Biochemist: The target is a phage tail assembly protein from Fretibacterium: MQIKLSHPVVSDGTELRVLNLRRPKVRDVLLAAKIGGTDEEKEIRVLANLCEVAPDVVEELDMADYKKLQDGYRSFFEEDGRA

The starting antibody Fv, numbered sequentially along its heavy (H:) and light (L:) chains, is: VH: QVQLKESGPGLVAPSQSLSITCTVSGFSITRYAVHWVRQPPGKGLEWLGVIAYDGLPIYNSALMSRVSISKDNSKSQVFLKMKSLQTDDTAMYYCARLLIGPSDDPDSKDYWGQGTSVTVSS VL: QAVVTQESALTTSPGETVTLTCRSSTGAAIGLYYINWVQEKPDHLFTGLIGGTSNRLPGVPARFSGSLIGDKAALTITGAQTEDEAIYFCALSGLLSMVFGGGTKLTVL

Co-folded model of the target and the binder:
């Protein structure tokens, strides 16, 4: 799933305009839980893993773009057309 | 005509396991997630977990060592299993289809089962 | 896991506007969640009112509205009715969790 950023972020000197969010697996959730932290910190780690970026990339997102990632993740739970 | 109906054992001895079946009609569990929620007597609601339309479960982290959610799409059934029950697991147990995010679909509303009572007593 | 706090009880009168609130222990994080509001009536009759923080669910009376006010989620009943006497739960939905508040008992006298 391709997520277009309204506010691009820089990672290792490269401007990212799009993140590619893959479908989560049980392992993705378990890895975040193993590290611990707040629910928000675990969520950031899950999203970072699904996008194959460092957690600080997700931490630096504009809130509107973070919300797009959240909604993209939620769309994997229901086939109801949250396009 | 969407319905969810829980069926469980009623009475369970301490340290035993619980199995509850949620039978759904009027919608497909291959398209919608199903949540499990419980309510101890005289107390509020506690979320137990959810199973996604494709079968991915997510659990309440405080309970995940004891809780398992699975389903059988061909039977339109969702299963809750809990192990190592204690008296404080006494509650009404519900399955529900919940609308979490925004939706423009006029059929996108919350549906709750009637609940099934589980008592854990020696 | 976050603790979600609601008023334990509120009293209003028919025709009055009443606002129920819902906050997490990490108040600044409320905007990271979708908020659901659920009504409980006797005997364990649950009705979803609000999903996605502010979206009134189909068939729910127009007097119910959901919003964010500061660090809280709010359910506002504009022109309360005697049948609105019930227990109201909010739920904070993250990607990995759903946490219910303790519920607010609304009395309409």
């Amino acid at each position: 799933m391709q997520i277009k950023l309204s506010h691009p972020v820089v990672s290792d000197g490269t401007e990212l305009r799009v993140l590619n969010l893959r479908r989560p697996k049980v392992r993705d959730v378990l890895l975040a839980a193993k590290i611990g932290g707040t629910d928000e910190e675990k969520e950031i780690r899950v999203l970072a893993n699904l996008c194959e970026v460092a957690p600080d990339v997700v931490e630096e997102l504009d809130m509107a773009d973070y919300k797009k990632l959240q909604d993209g993740y939620r769309s994997f739970f229901e086939e109801d057309g949250r396009a | 005509q969407v319905q969810l109906k829980e069926s469980g054992p009623g009475l369970v001895a301490p340290s035993q396991s619980l199995s509850i079946t949620c039978t759904v009609s009027g919608f497909s569990i291959t398209r919608y997630a199903v949540h499990w929620v419980r309510q101890p007597p005289g107390k509020g609601l506690e979320w137990l977990g959810v199973i996604a339309y494709d079968g991915l479960p997510i659990y309440n982290s405080a309970l995940m060592s004891r809780v398992s959610i699975s389903k059988d799409n061909s039977k339109s059934q969702v299963f809750l299993k809990m192990k190592s029950l204690q008296t404080d697991d006494t509650a009404m147990y519900y399955c529900a289809r919940l609308l979490i995010g925004p939706s423009d679909d006029p059929d996108s509303k919350d549906y709750w089962g009637q609940g099934t009572s589980v008592t854990v007593s020696s | 896991q976050a603790v979600v706090t609601q008023e334990s009880a509120l009293t209003t009168s028919p025709g009055e506007t009443v606002t129920l609130t819902c906050r997490s222990s990490t108040g600044a994080a409320i905007g990271l969640y979708y908020i659901n509001w659920v009504q409980e009536k006797p005997d364990h009759l649950f009705t979803g009112l609000i999903g996605g923080t502010s979206n009134r669910l189909p068939g729910v009376p127009a007097r119910f509205s959901g919003s964010l006010i500061g660090d809280k989620a709010a359910l506002t009943i504009t022109g309360a009715q005697t049948e609105d006497e019930a227990i109201y739960f909010c739920a904070l939905s993250g990607l990995l969790s759903m946490v219910f508040g303790g519920g607010t008992k609304l009395t309409v006298l």

Every structure and every effect on binding here comes from computation rather than measurement.

What does the first step, H:R31Y, do?

Structural biologist: It is predicted to be tolerated, with no real gain, so the starting sequence remains the working design. Tyrosine keeps the backbone hydrogen bond to target Glu79 and adds packing there. That bond uses only main-chain atoms, which may explain the tolerance.

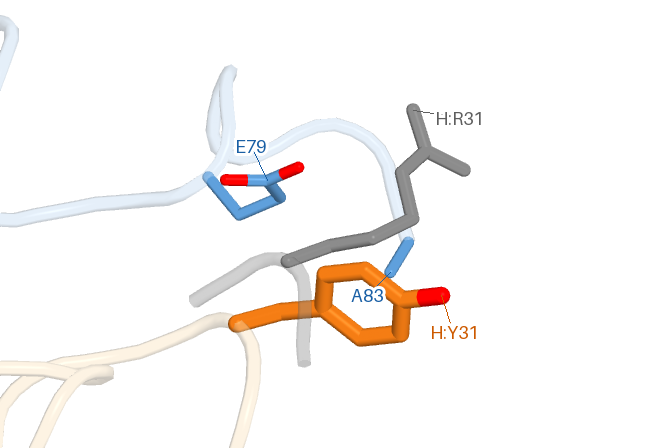
H:R31Y near target Glu79 and Ala83, with the old side chain gray, the new one orange and target residues blue. Each close-up shows one of several predicted models, with close polar atoms joined by dashes; some don't hold up in repeat predictions, and the text doesn't count them.

Biochemist: What about H:D54Y + H:G101D + L:L95Y?

Structural biologist: Predicted affinity is far lower. H:Asp54 normally forms a salt bridge with target Arg23, L:Leu95 nestles among target Glu43, Leu47, Gln70, Tyr73 and Arg74, and H:Gly101 has no consistent partner. The variant cannot be placed reliably, so disruption of those contacts is only a plausible cause.

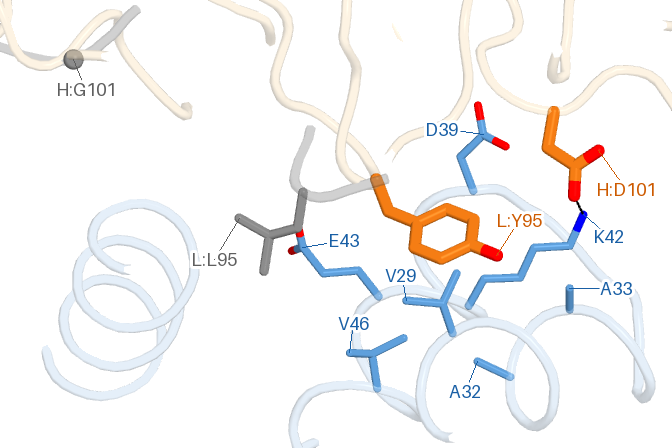
L:L95Y and H:G101D, with target residues including Lys42, Glu43 and Val46.

Biochemist: And H:A33T + H:Y53T + L:S93D + L:L96D?

Structural biologist: That is predicted to be severely damaging. It removes the H:Tyr53 ring lying along target residues 76 to 79 and the leucine against target Lys42. Two new carboxylates near target Glu43 might also be repelled, but the modelled position is too uncertain to tell.

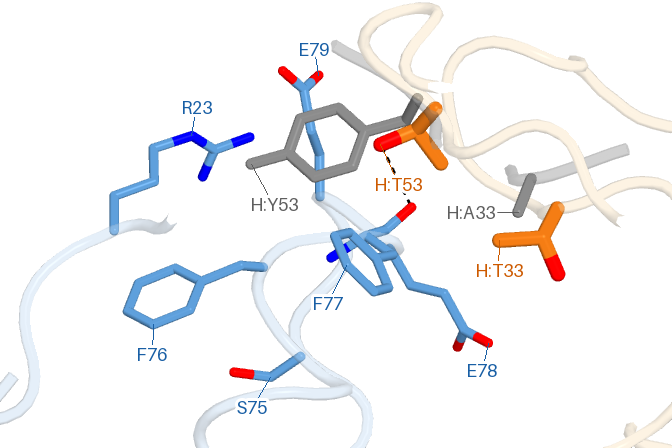
H:Y53T and H:A33T, with target Arg23 and Ser75 through Glu79.

Biochemist: How does H:L99G fare?

Structural biologist: Predicted affinity is essentially unchanged, and leucine stays. Neither residue makes lasting contact with the target from this CDR-H3 position.

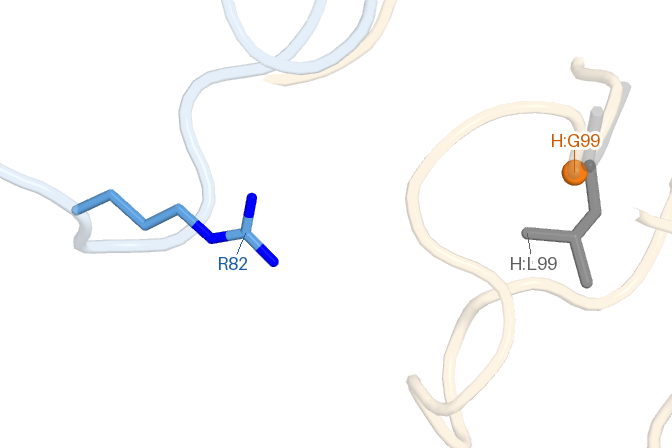
H:L99G, with target Arg82.

Biochemist: What happens with H:Y53K?

Structural biologist: It is predicted to bind more tightly and becomes the working design. This CDR-H2 lysine retains packing on target Phe76, Phe77 and Glu78 and the backbone bond to Phe77. It gives up the Arg23 hydrogen bond and Glu79 packing, but bonds to the Ser75 backbone. A positive charge may suit this acidic stretch of the target.

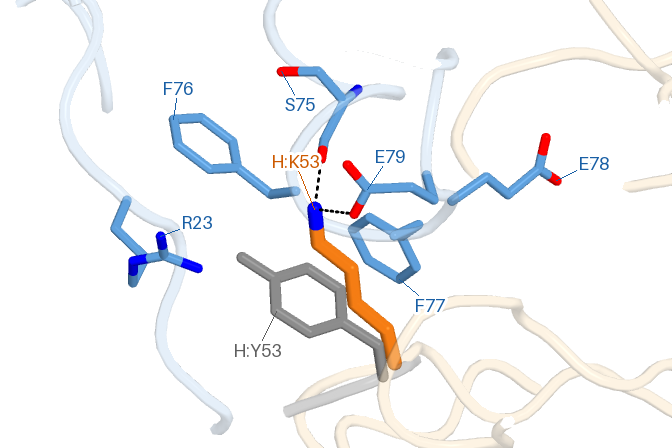
H:Y53K, with target Arg23 and Ser75 through Glu79.

Biochemist: And next door, H:A52S?

Structural biologist: The replacement is predicted to be advantageous and is kept. Both small residues sit against target Phe77. Elsewhere, H:Asp105 reaches target Gly81 while L:Ala29 leaves target Glu40, so the contacts offer no clear explanation.

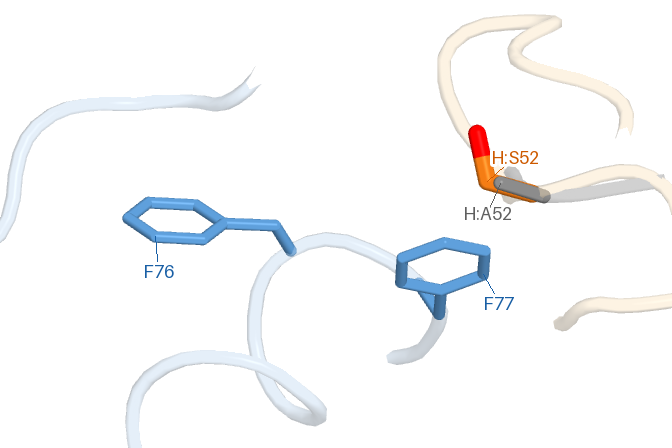
H:A52S beside target Phe76 and Phe77.

Biochemist: What comes of H:L99R + H:D105N + L:Y34Q?

Structural biologist: Predicted affinity is higher, and all three carry forward. L:Gln34 in CDR-L1 keeps packing on target Arg74 but loses tyrosine's contacts with Asp71. H:Arg99 has no stable partner, and H:Asn105 only grazes target Asp80. Meanwhile, L:Leu95 gains a backbone bond to target Tyr73, and L:Leu96 meets target Val46. A more positive binder may complement the acidic surface, though no replacement can be credited alone.

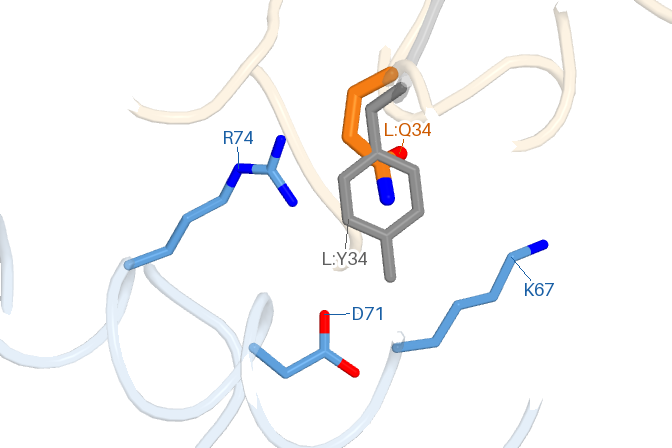
L:Y34Q, with target Lys67, Asp71 and Arg74.

Biochemist: How about H:K53Y + L:G31E + L:Q34Y + L:G94R?

Structural biologist: It is predicted to bind much more weakly. The restored tyrosines regain hydrogen bonds to target Arg23 and Asp71, and L:Arg94 forms salt bridges with target Glu40 and Glu43. However, H:Arg31 loses its contacts with target Glu79, including a salt bridge, and its backbone bond shifts to Asp80. That rearrangement may outweigh the additions.

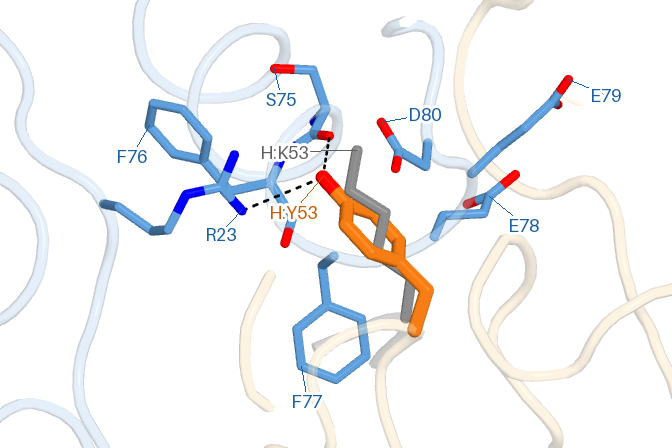
H:K53Y, with target Arg23 and Ser75 through Asp80.

Biochemist: What does L:L32I do?

Structural biologist: It is predicted to be neutral and is not adopted at this step. The branched isomer trades packing on target Met63 and Tyr66 for Glu40, keeping the backbone bond to Gln70. Neighboring L:Tyr33 switches its hydrogen bond from target Glu40 to Asp39. It looks like an even exchange.

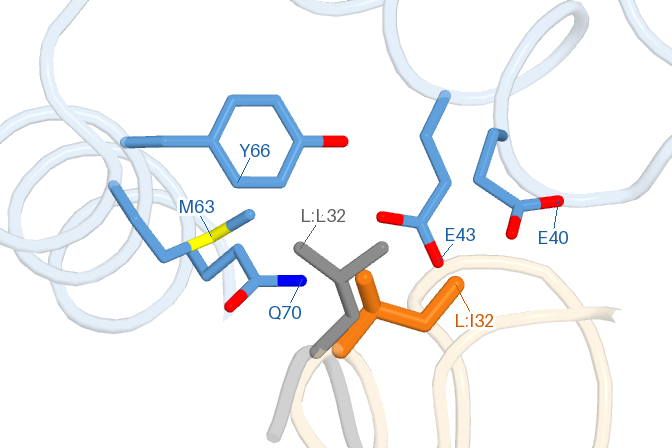
L:L32I, with target Glu40, Met63, Tyr66 and Gln70.

Biochemist: And L:Y33N?

Structural biologist: Predicted binding is about the same, so tyrosine stays. The shorter asparagine loses the hydrogen bond to target Glu40, while L:Leu32 picks up packing there. Either that compensates or the bond contributes little.

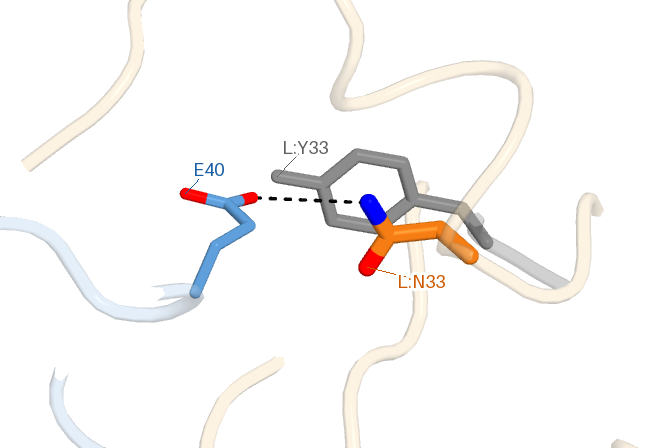
L:Y33N beside target Glu40.

Biochemist: What follows from H:I58D + H:P102A + L:Y33L + L:S97R?

Structural biologist: Predicted affinity falls sharply. H:Ile58 rests on target Val29 and Phe77, a hydrophobic contact that aspartate fails to keep. The light-chain replacements remove hydrogen bonds to target Glu40 and Asp39, while position H:102 remains peripheral. Losing the nonpolar packing is a reasonable suspect, but this step does not isolate it.

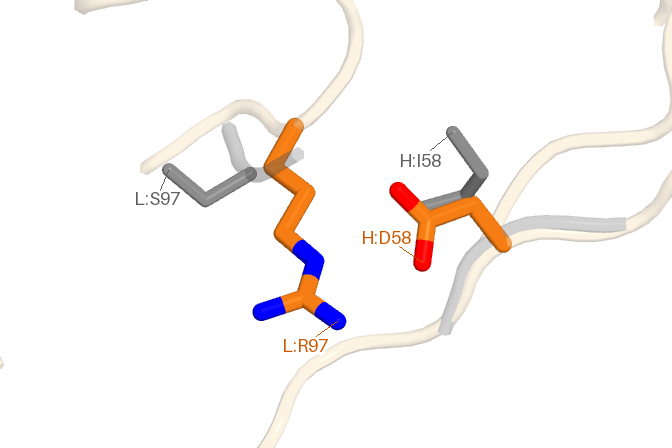
H:I58D and L:S97R, with the old binder overlaid on the new pose and no target residue near enough to draw.

Biochemist: And H:G101T + L:A29S + L:G31D + L:L32I?

Structural biologist: This combination is predicted to be advantageous and becomes the working design. H:Thr101 packs against target Arg74, and L:Ser29 makes a backbone hydrogen bond with target Glu40, where neither predecessor holds a steady contact. L:Asp31 only brushes target Lys67, and L:Ile32 lies on target Asp39 and Glu40. Since L:L32I alone looks neutral, the gain probably needs at least one of the others.

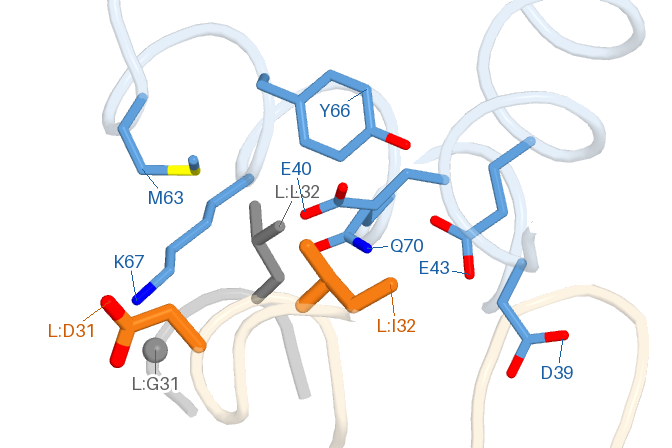
L:L32I and L:G31D, with target residues including Asp39, Glu40, Lys67 and Gln70.

Biochemist: What about H:L56D?

Structural biologist: It is predicted to bind more weakly. Leucine in CDR-H2 covers target Pro24, Val26, Val29 and Phe77, whereas aspartate scarcely reaches Val26 and Phe77. This nonpolar patch probably offers a carboxylate nothing in return for shedding its water.

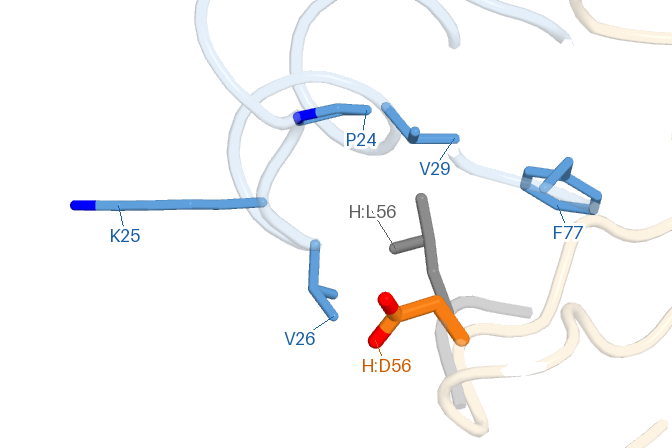
H:L56D, with target Pro24, Val26, Val29 and Phe77.

Biochemist: How does H:R31L + H:L98W + L:D31E + L:G94M compare?

Structural biologist: Its predicted affinity is lower. H:Leu31 keeps the backbone bond and packing with target Glu79 but cannot form the salt bridge, and H:Trp98 remains marginal. L:Glu31 gains a backbone bond with target Lys67, and L:Met94 contacts target Asp39, Glu40 and Glu43. Yet H:Thr101 and L:Ser29 lose their target contacts, so the new bulk may displace useful interactions.

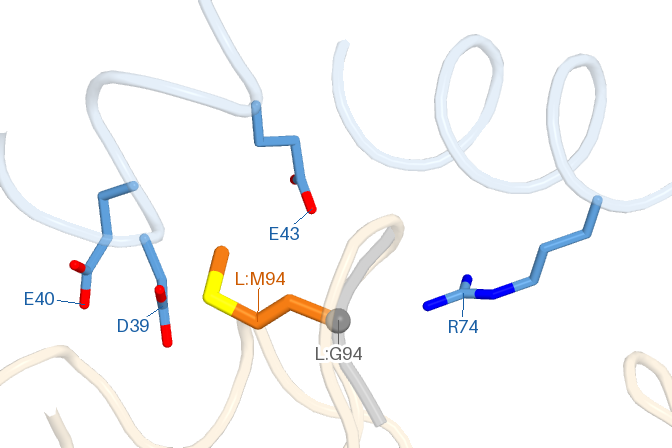
L:G94M, with target Asp39, Glu40, Glu43 and Arg74.

Biochemist: And H:L98R + H:R99H + L:I32H + L:L96F?

Structural biologist: That set is predicted to be highly damaging. In the working design, H:Arg99 now has a salt bridge with target Glu78, and neither new heavy-chain residue holds a contact. L:His32 swaps target Asp39 for Tyr66. L:Phe96 spreads further over the target helices, but adjacent L:Leu95 loses its backbone bond to target Tyr73. The lost polar interactions may matter more than the extra packing.

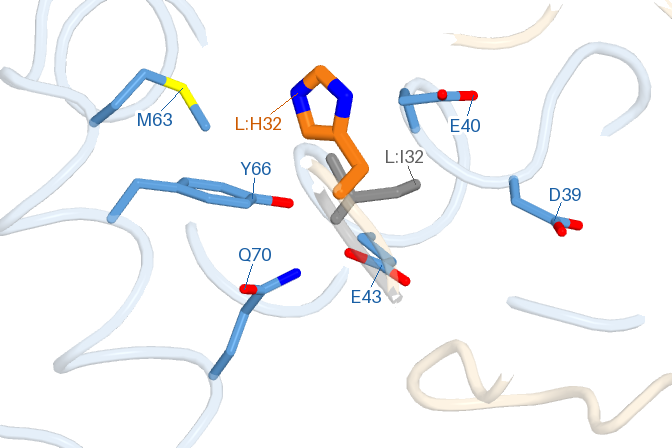
L:I32H, with target Asp39, Glu40, Tyr66 and Gln70.

Biochemist: What does H:S52A + H:K53Y + L:I32L + L:Q34F give?

Structural biologist: It is predicted to bind far more weakly. H:Ala52 still meets target Phe77, L:Phe34 still meets target Arg74, and L:Leu32 returns to target Met63 and Tyr66. But two favorable heavy-chain replacements are undone, and H:Arg31 again slips from target Glu79 to Asp80. Both steps restoring H:Tyr53 show that shift, suggesting lysine helps preserve the alignment in these designs.

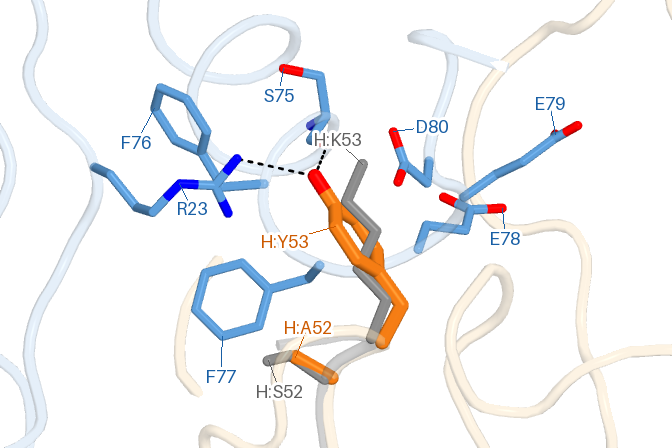
H:K53Y and H:S52A, with target Arg23 and Ser75 through Asp80.

Biochemist: How about H:D104F + L:G94L + L:L95Y?

Structural biologist: Predicted affinity is much lower. H:Phe104 loses aspartate's hydrogen bond to the target Ala83 backbone. L:Leu94 adds packing on target Asp39, Glu40 and Glu43. L:Tyr95 gains target Val46 but loses Leu47, Gln70, Arg74 and the backbone bond to Tyr73. Tyrosine may be too large for leucine's niche, though it never appears as a lone replacement.

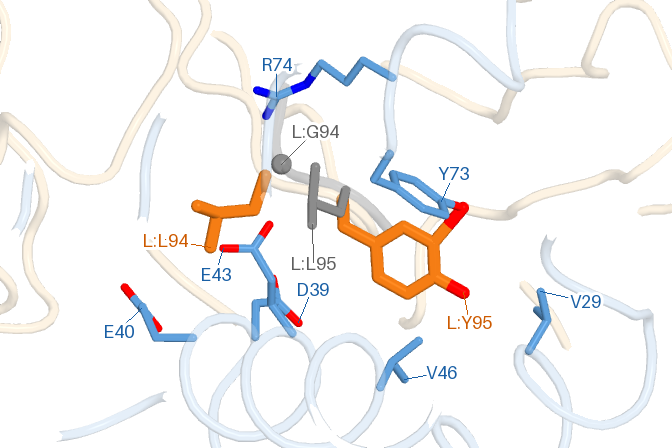
L:L95Y and L:G94L, with target residues including Glu43, Val46, Tyr73 and Arg74.

Biochemist: And H:Y32L?

Structural biologist: It is predicted to be tolerated without improvement, so the working design stands. Both side chains merely skim target Phe77, Glu78 and Glu79 from CDR-H1, so there seems little to lose.

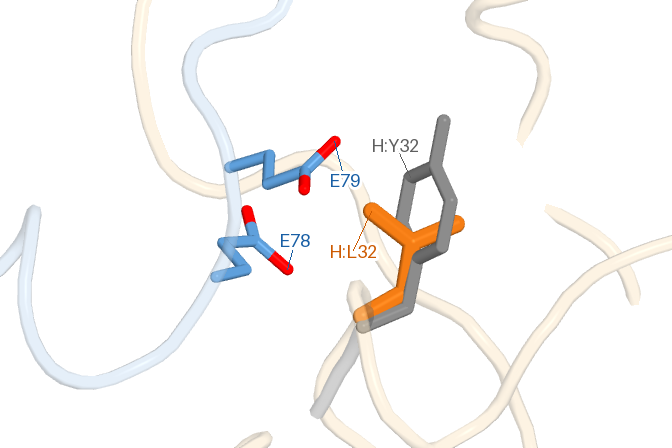
H:Y32L near target Glu78 and Glu79.

Biochemist: Which design is best overall?

Structural biologist: The one carrying H:A52S + H:Y53K + H:L99R + H:G101T + H:D105N + L:A29S + L:G31D + L:L32I + L:Y34Q. It has a confidently modelled interface and is predicted to bind far more tightly than the start: VH: QVQLKESGPGLVAPSQSLSITCTVSGFSITRYAVHWVRQPPGKGLEWLGVISKDGLPIYNSALMSRVSISKDNSKSQVFLKMKSLQTDDTAMYYCARLRITPSDNPDSKDYWGQGTSVTVSS VL: QAVVTQESALTTSPGETVTLTCRSSTGASIDIYQINWVQEKPDHLFTGLIGGTSNRLPGVPARFSGSLIGDKAALTITGAQTEDEAIYFCALSGLLSMVFGGGTKLTVL

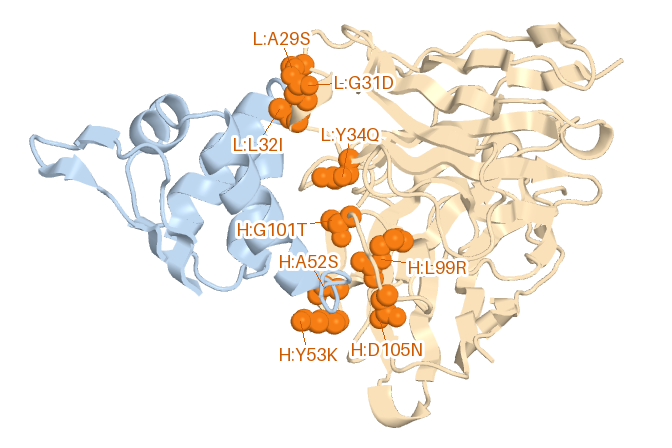
The final complex, with the target pale blue, the binder pale orange and side chains that differ from the start as orange spheres.

Biochemist: So what does this target want from a binder?

Structural biologist: The predictions favor nonpolar cover for target Phe77 and its neighboring valines, supplied by H:Leu56 and H:Ile58, with a small serine at H:52 and lysine at H:53. Single replacements support the choices at H:52, H:53 and H:56. On the target helices, the models favor leucines at L:95 and L:96, with H:Thr101 and L:Gln34 against target Arg74, although that evidence comes from combined changes.

Around these contacts, the favored design pairs opposite charges: H:Arg31 with target Glu79, H:Arg99 with target Glu78, and H:Asp54 with target Arg23. H:32, L:32 and L:33 appear more permissive, and H:31 accepts tyrosine in the starting design.

The predictions argue against aspartate on the hydrophobic patch and, less directly, against bulky residues in place of L:Gly94 or aromatic rings at L:95 and L:96. Added contacts tend to bring no predicted benefit when established ones are lost along the way.